Q: A proline sits among acidic side chains on one strand of the target, an acylphosphatase from Actinomycetes. How does a nanobody meet it?

The target sequence: MIARRFTVTGRVQGVGFRWAAQGEAERLGVVGRVRNRTDGAVEILAQGERAAMDEFASWLEHGPRFAQVADVDAEPVEPIDVDGFEITR

The starting nanobody: QVQLVESGGGLVQAGGSLRLSCAASGFPVSRKSMAWYRQAPGKEREWVAAISARDGSTKYADSVKGRFTISRDNAKNTVYLQMNSLKPEDTAVYYCYVYVRGHYWGQGTQVTVSA

Predicted complex (target, then binder):
């Protein structure tokens, strides 16, 4: 189990990114949360098995159909205590 | 091309200090979160410290809090790990890490802490 804070920048808000990320996380068995930041980025706190987290990071590089991802940053963080993957404010 | 080169490891007595350096190329350290990991013989690689790209905030594993400090020098494109009050259990190969469209690791630098 590993935990990461992902910061996704580009044209990534208003394109269904949070809902698509939730769907992908649930498919991979990744837990955590996703939110829109006021600076236009999408922030995802995610935890899962290494292989699932690698696949999730790869998906974030592209996002949903209308997203234009410019960058994905991954910051290692302490393990998180969450049960599912939720969208937050 | 992303590259990370660690240096500064060595042999030190318990209670001593070392400063590790991670010279980065192919990306600016100011724009990417970076971390130090370590791996002792026969153990899995474990996270030690991270510095955030966004605000420069730092985080540490419980085993090193208060003893280790991660920092960066953007002009030198280098990340540091200051290790104080070293213990024999800190003996490991220390690796610098970044994510830039994939995972990148340095070659590692050996830290050996003798009793």
């Amino acid at each position: 189990m590993i935990a990461r804070r992902f910061t996704v920048t580009g044209r990534v808000q208003g394109v269904g990114f949070r809902w698509a990320a939730q769907g992908e996380a649930e498919r991979l068995g990744v837990v955590g949360r996703v939110r829109n930041r006021t600076d236009g980025a999408v922030e995802i706190l995610a935890q899962g098995e290494r292989a699932a987290m690698d696949e999730f990071a790869s998906w974030l590089e592209h996002g949903p159909r209308f997203a234009q991802v410019a960058d994905v940053d991954a910051e290692p963080v302490e393990p998180i205590d969450v049960d599912g993957f939720e969208i937050t404010r | 091309q992303v590259q990370l080169v660690e240096s500064g490891g060595g042999l030190v007595q318990a209670g001593g200090s070392l400063r590790l350096s991670c010279a980065a190329s192919g990306f600016p350290v100011s724009r990417k979160s970076m971390a130090w990991y370590r791996q002792a013989p026969g153990k899995e690689r474990e996270w030690v410290a991270a510095i955030s790209a966004r605000d420069g905030s730092t985080k540490y594993a419980d085993s090193v809090k208060g003893r280790f400090t991660i920092s960066r020098d953007n002009a030198k494109n280098t990340v540091y790990l200051q290790m104080n009050s070293l213990k024999p259990e800190d003996t490991a190969v220390y690796y610098c890490y970044v994510y830039v469209r994939g995972h990148y690791w340095g070659q590692g630098t050996q830290v050996t802490v003798s009793a």

A: Numbering each chain sequentially, that proline is the target's P76, and the binder's A35, Y37, W47 and Y97 rest against it. The binder's CDR1 follows the same strand, while its CDR3 reaches a neighbouring helix. All structures and outcomes here are computed predictions, untested by experiment.

Q: With the starting design as the reference, what do the binder substitutions S52G and Y97T do?

A: This candidate underperforms in silico. S52 in CDR2 gives up its hydrogen bond to the target's E75, and Y97 in CDR3 its packing against the target's P76. Both replacements are probably too short to reach.

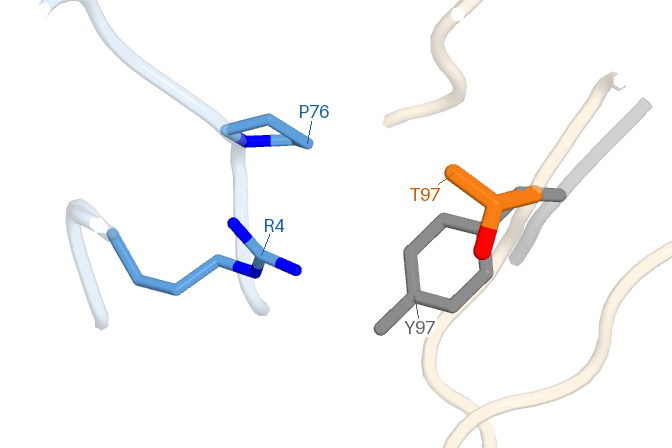
Y97T beside the target's R4 and P76, with the old side chain gray, the new one orange and target residues blue. In every panel, a dashed line is a polar contact in that particular model; the description keeps to bonds found in a majority of the models.

Q: What about S52N with R101N?

A: Predicted binding is essentially unchanged. N52 keeps the hydrogen bond to the target's E75 and adds packing. In CDR3, N101 hydrogen-bonds to the target's E61, which arginine only grazes, and the binder's R54 gains contacts with the target's T7 and D39. These additions bring no net advantage, so neither substitution is kept.

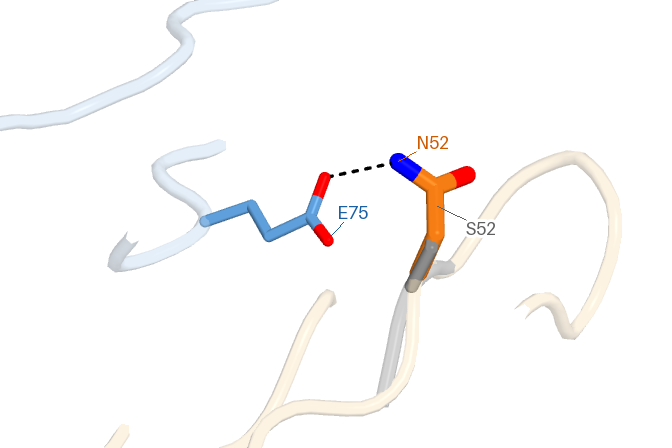
S52N beside the target's E75.

Q: And K32R with H103D?

A: The candidate matches the reference in silico and is not adopted. R32 in CDR1 repeats lysine's salt bridge to the target's D71 and hydrogen bond to its V72 backbone. In CDR3, position 103 trades a hydrogen bond with the target's D54 for a salt bridge with its R50, though repulsion from that D54 may offset the gain.

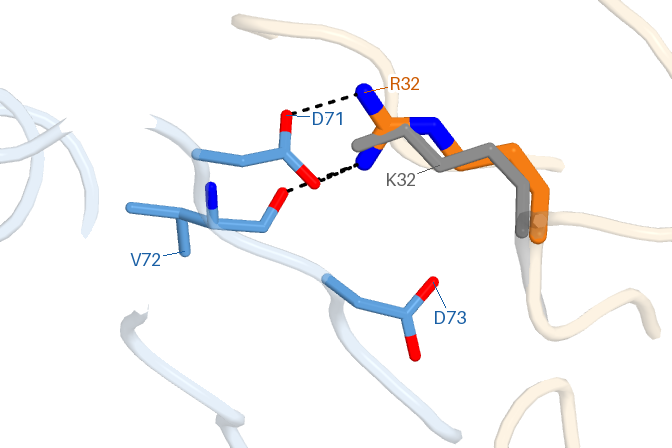
K32R with the target's D71, V72 and D73.

Q: How do S52F and Y97F fare?

A: They are predicted to diminish binding. F52 lies against the target's E75 but cannot hydrogen-bond to it, while F97 leaves the target's P76 and only brushes its R4. Those losses appear to outweigh a new salt bridge from the binder's R54 to the target's D39.

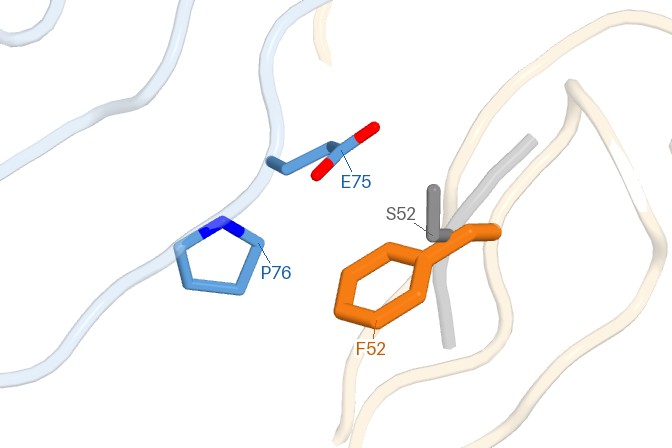
S52F near the target's E75 and P76.

Q: What happens with S33F and A50F?

A: The pair is predicted to destabilize the complex severely, leaving no reliable pose. In the reference, S33 in CDR1 hydrogen-bonds to the target's D73 through both backbone and side chain and packs against its E75, while A50 in CDR2 skims that strand. Two rings may simply not fit there.

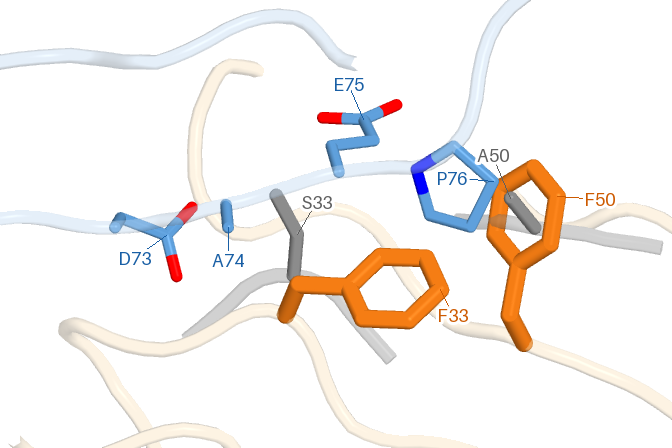
S33F and A50F along the target's D73 to P76.

Q: What of S33D with Y99K?

A: It underperforms badly in silico, and its placement is uncertain. D33 would put a negative charge between the target's D73 and E75. In CDR3, K99 removes a ring that lies on the target's A57, V72 and A74 and hydrogen-bonds to its E61. Either could be responsible.

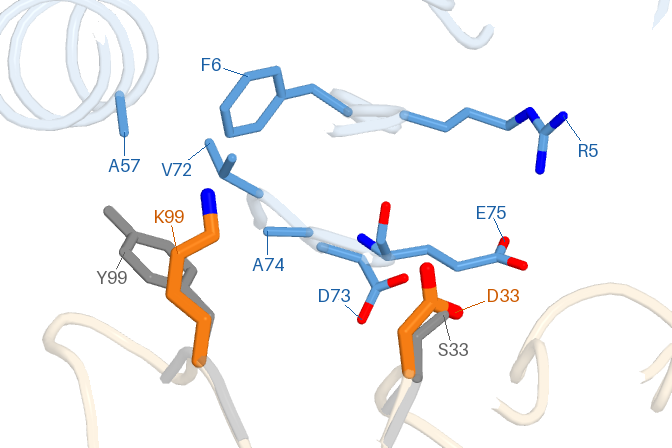
Y99K and S33D laid onto the reference pose, near the target's A57 and V72 to E75.

Q: And S33E with R54S?

A: Predicted binding is sharply diminished, with no dependable binding mode. E33 would face the same acidic neighbours. In CDR2, S54 removes an arginine that packs against the target's R37 despite their like charges. Without a pose, blaming the glutamate remains an inference.

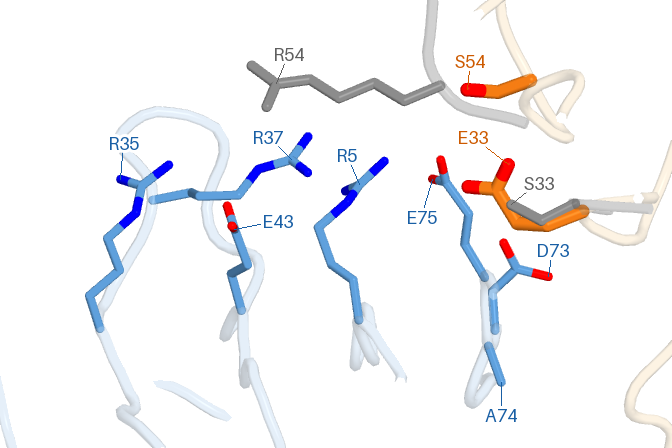
S33E and R54S with the target's R37, D73 and E75.

Q: How about S33T with R54Y?

A: This candidate underperforms the reference in silico. T33 preserves serine's contacts, and the binder's K32 gains a salt bridge to the target's D73, but Y54 makes only glancing contact with the target's T7, T9 and R37. Looser packing at 54 or threonine's extra methyl could be the cost.

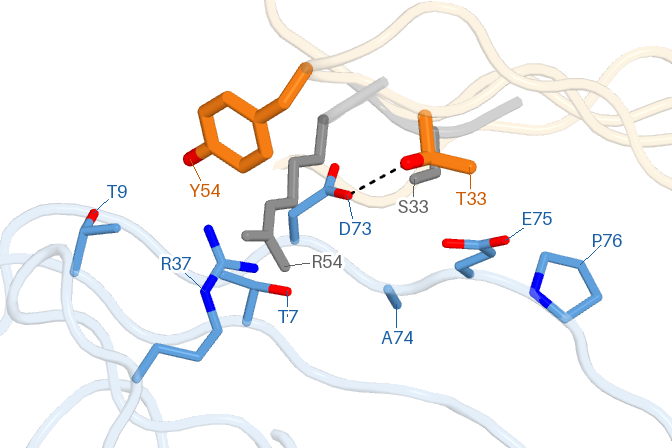
S33T and R54Y with the target's T7, T9, R37, D73 and E75.

Q: What does S52N do alongside A53Y?

A: Together they are predicted to boost binding, and this becomes the reference. In CDR2, Y53 packs against the target's D73, which alanine hardly reaches. N52 bonds to and packs on the target's E75, and the binder's R54 pairs with the target's D39. Those last contacts also appear in the neutral S52N candidate, which points toward the tyrosine without isolating it.

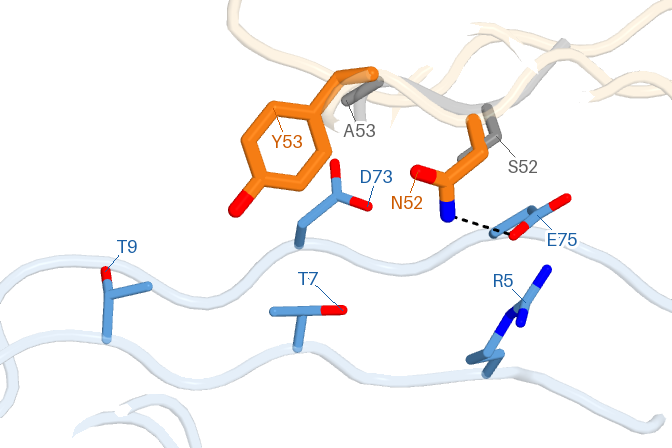
S52N and A53Y near the target's T7, D73 and E75.

Q: From there, what about Y53N and R101S?

A: They are predicted to destabilize the complex. N53 still packs against the target's D73, and S101, like arginine, scarcely meets the target's E61. The contacts do not explain the decline, though asparagine offers less surface than a ring.

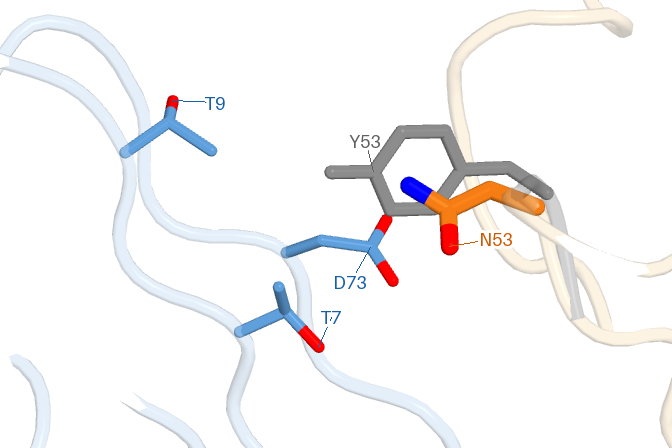
Y53N with the target's T7, T9 and D73.

Q: And Y53I with Y99W?

A: In silico, the candidate underperforms by a wide margin. I53 still touches the target's D73. W99 retains the contacts with the target's A57, A74 and E61 but loses its V72, suggesting that the larger ring sits less well, although isoleucine may share the blame.

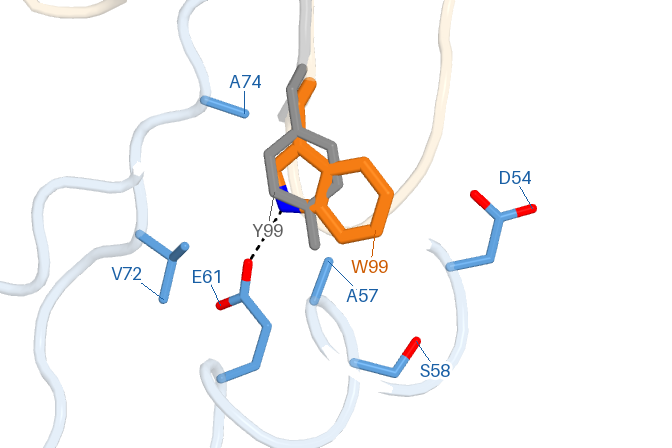
Y99W among the target's A57, E61, V72 and A74.

Q: What do R54D and H103D give?

A: A candidate that outperforms the reference in silico and replaces it. The binder's D54 forms a salt bridge with the target's R37, where arginine meets a like charge, though it now has an acidic neighbour in the target's D39. Packing on the target's T7 passes from the binder's R54 to its Y53. D103 again pairs with the target's R50. Since H103D belongs to an earlier neutral pair, the charge reversal is the likelier contributor.

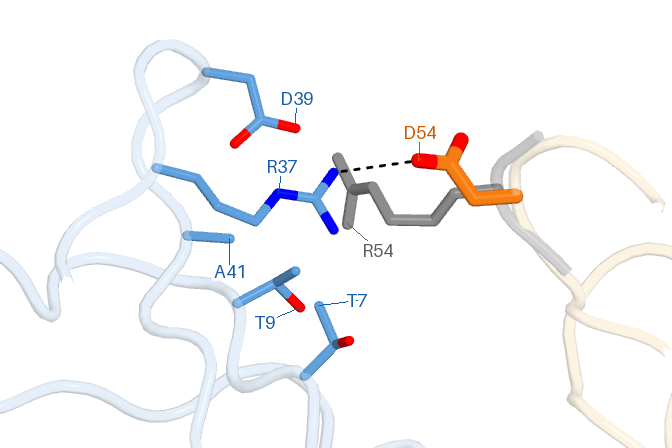
R54D near the target's T7, R37 and D39.

Q: How do S33A and Y99A compare?

A: They are predicted to diminish binding greatly, and no trustworthy pose emerges. Alanine removes the hydroxyl that bonds to the target's D73 and the ring that spans its helix and strand. Added bulk cannot be the cause here, so lost interactions probably are.

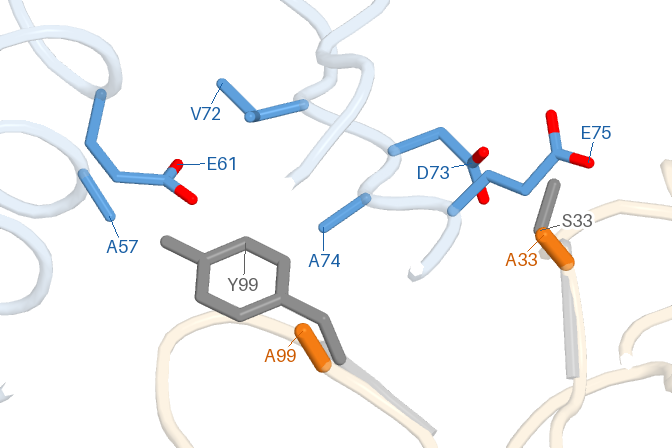
Y99A and S33A laid onto the reference pose, with the target's A57, E61, V72 and D73.

Q: What about P28A with Y97L?

A: This pair is predicted to stabilize the complex and is carried forward. Position 28 in CDR1 has no lasting target contact either way. L97 gives up tyrosine's hydrogen bond to the target's R4 and its packing on P76, only grazing both, while the binder's D103 gains a salt bridge to that R4. Leucine may make room for this pairing, but alanine could also affect the shape of CDR1.

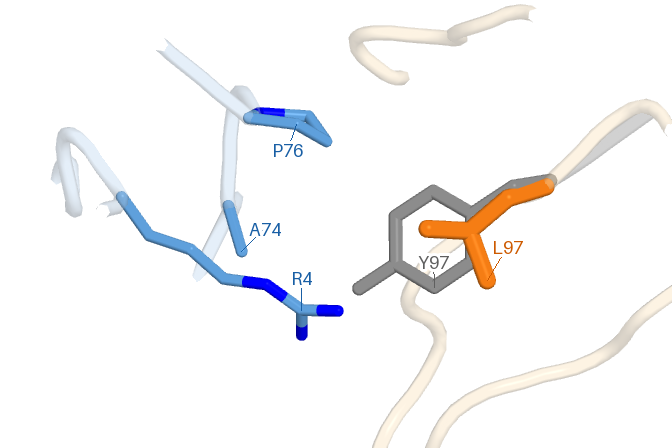
Y97L with the target's R4, A74 and P76.

Q: And the binder substitutions D54T and L97I?

A: Predicted binding is much diminished. T54 loses the salt bridge to the target's R37 and finds no steady partner, whereas I97 makes the same faint contacts as leucine. The lost charge pair is the visible explanation, though isoleucine's branching may matter too.

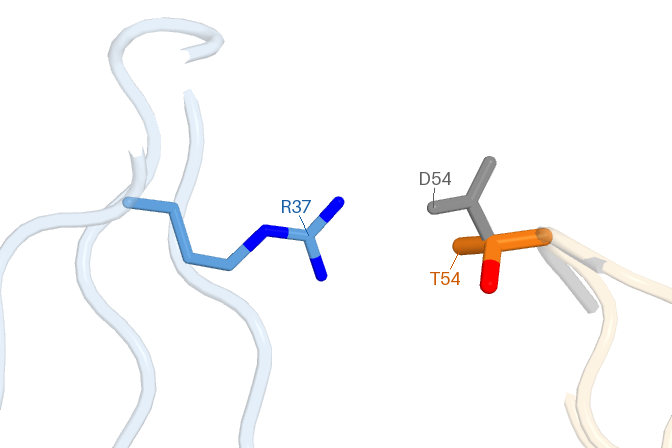
The binder's D54T beside the target's R37.

Q: What do S33R and Y53L do?

A: They are predicted to destabilize the complex heavily, with no convincing pose. Arginine's charge would suit the acidic strand, but its length may not fit serine's place. L53 also removes the ring resting on the target's T7 and D73.

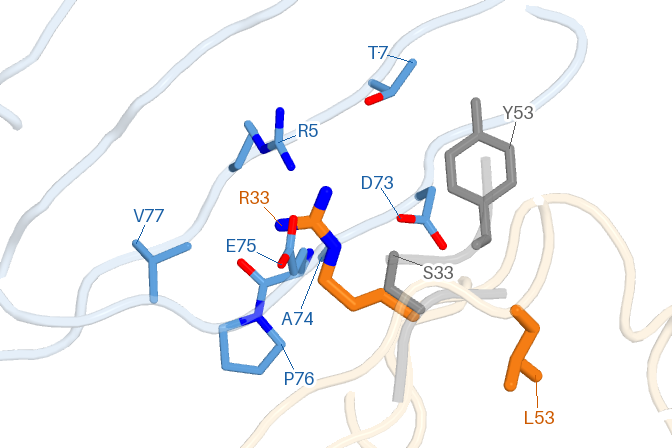
S33R and Y53L laid onto the reference pose, near the target's T7, D73 and E75.

Q: Which design comes out best overall?

A: The one carrying P28A, S52N, A53Y, R54D, Y97L and H103D. It far outperforms the start in silico, and its interface is predicted with confidence.

Its sequence: QVQLVESGGGLVQAGGSLRLSCAASGFAVSRKSMAWYRQAPGKEREWVAAINYDDGSTKYADSVKGRFTISRDNAKNTVYLQMNSLKPEDTAVYYCLVYVRGDYWGQGTQVTVSA

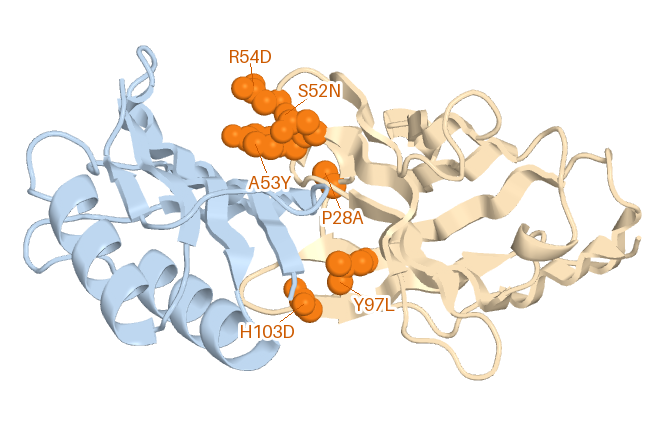
The final complex, with the target pale blue, the binder pale orange and side chains that differ from the start as orange spheres.

Q: What does this target want from a binder?

A: The predictions favor a close fit along the target's strand from D71 to E78. That means a positive side chain at binder position 32 for D71, serine at 33 for D73, and a hydrogen-bond donor such as asparagine at 52 for E75, with the binder's A35 and Y37 against P76. They favor tyrosine at 53, over the target's T7 and D73, and at 99, across its A57, E61, V72 and A74. At the edges, aspartates at binder positions 54 and 103 complement the target's R37, R4 and R50, with leucine preferred at 97.

They argue against bulk or charge at 33, replacing either of those two tyrosines, and removing the acid at binder position 54. Because the substitutions come in pairs, each preference is an inference about predicted binding.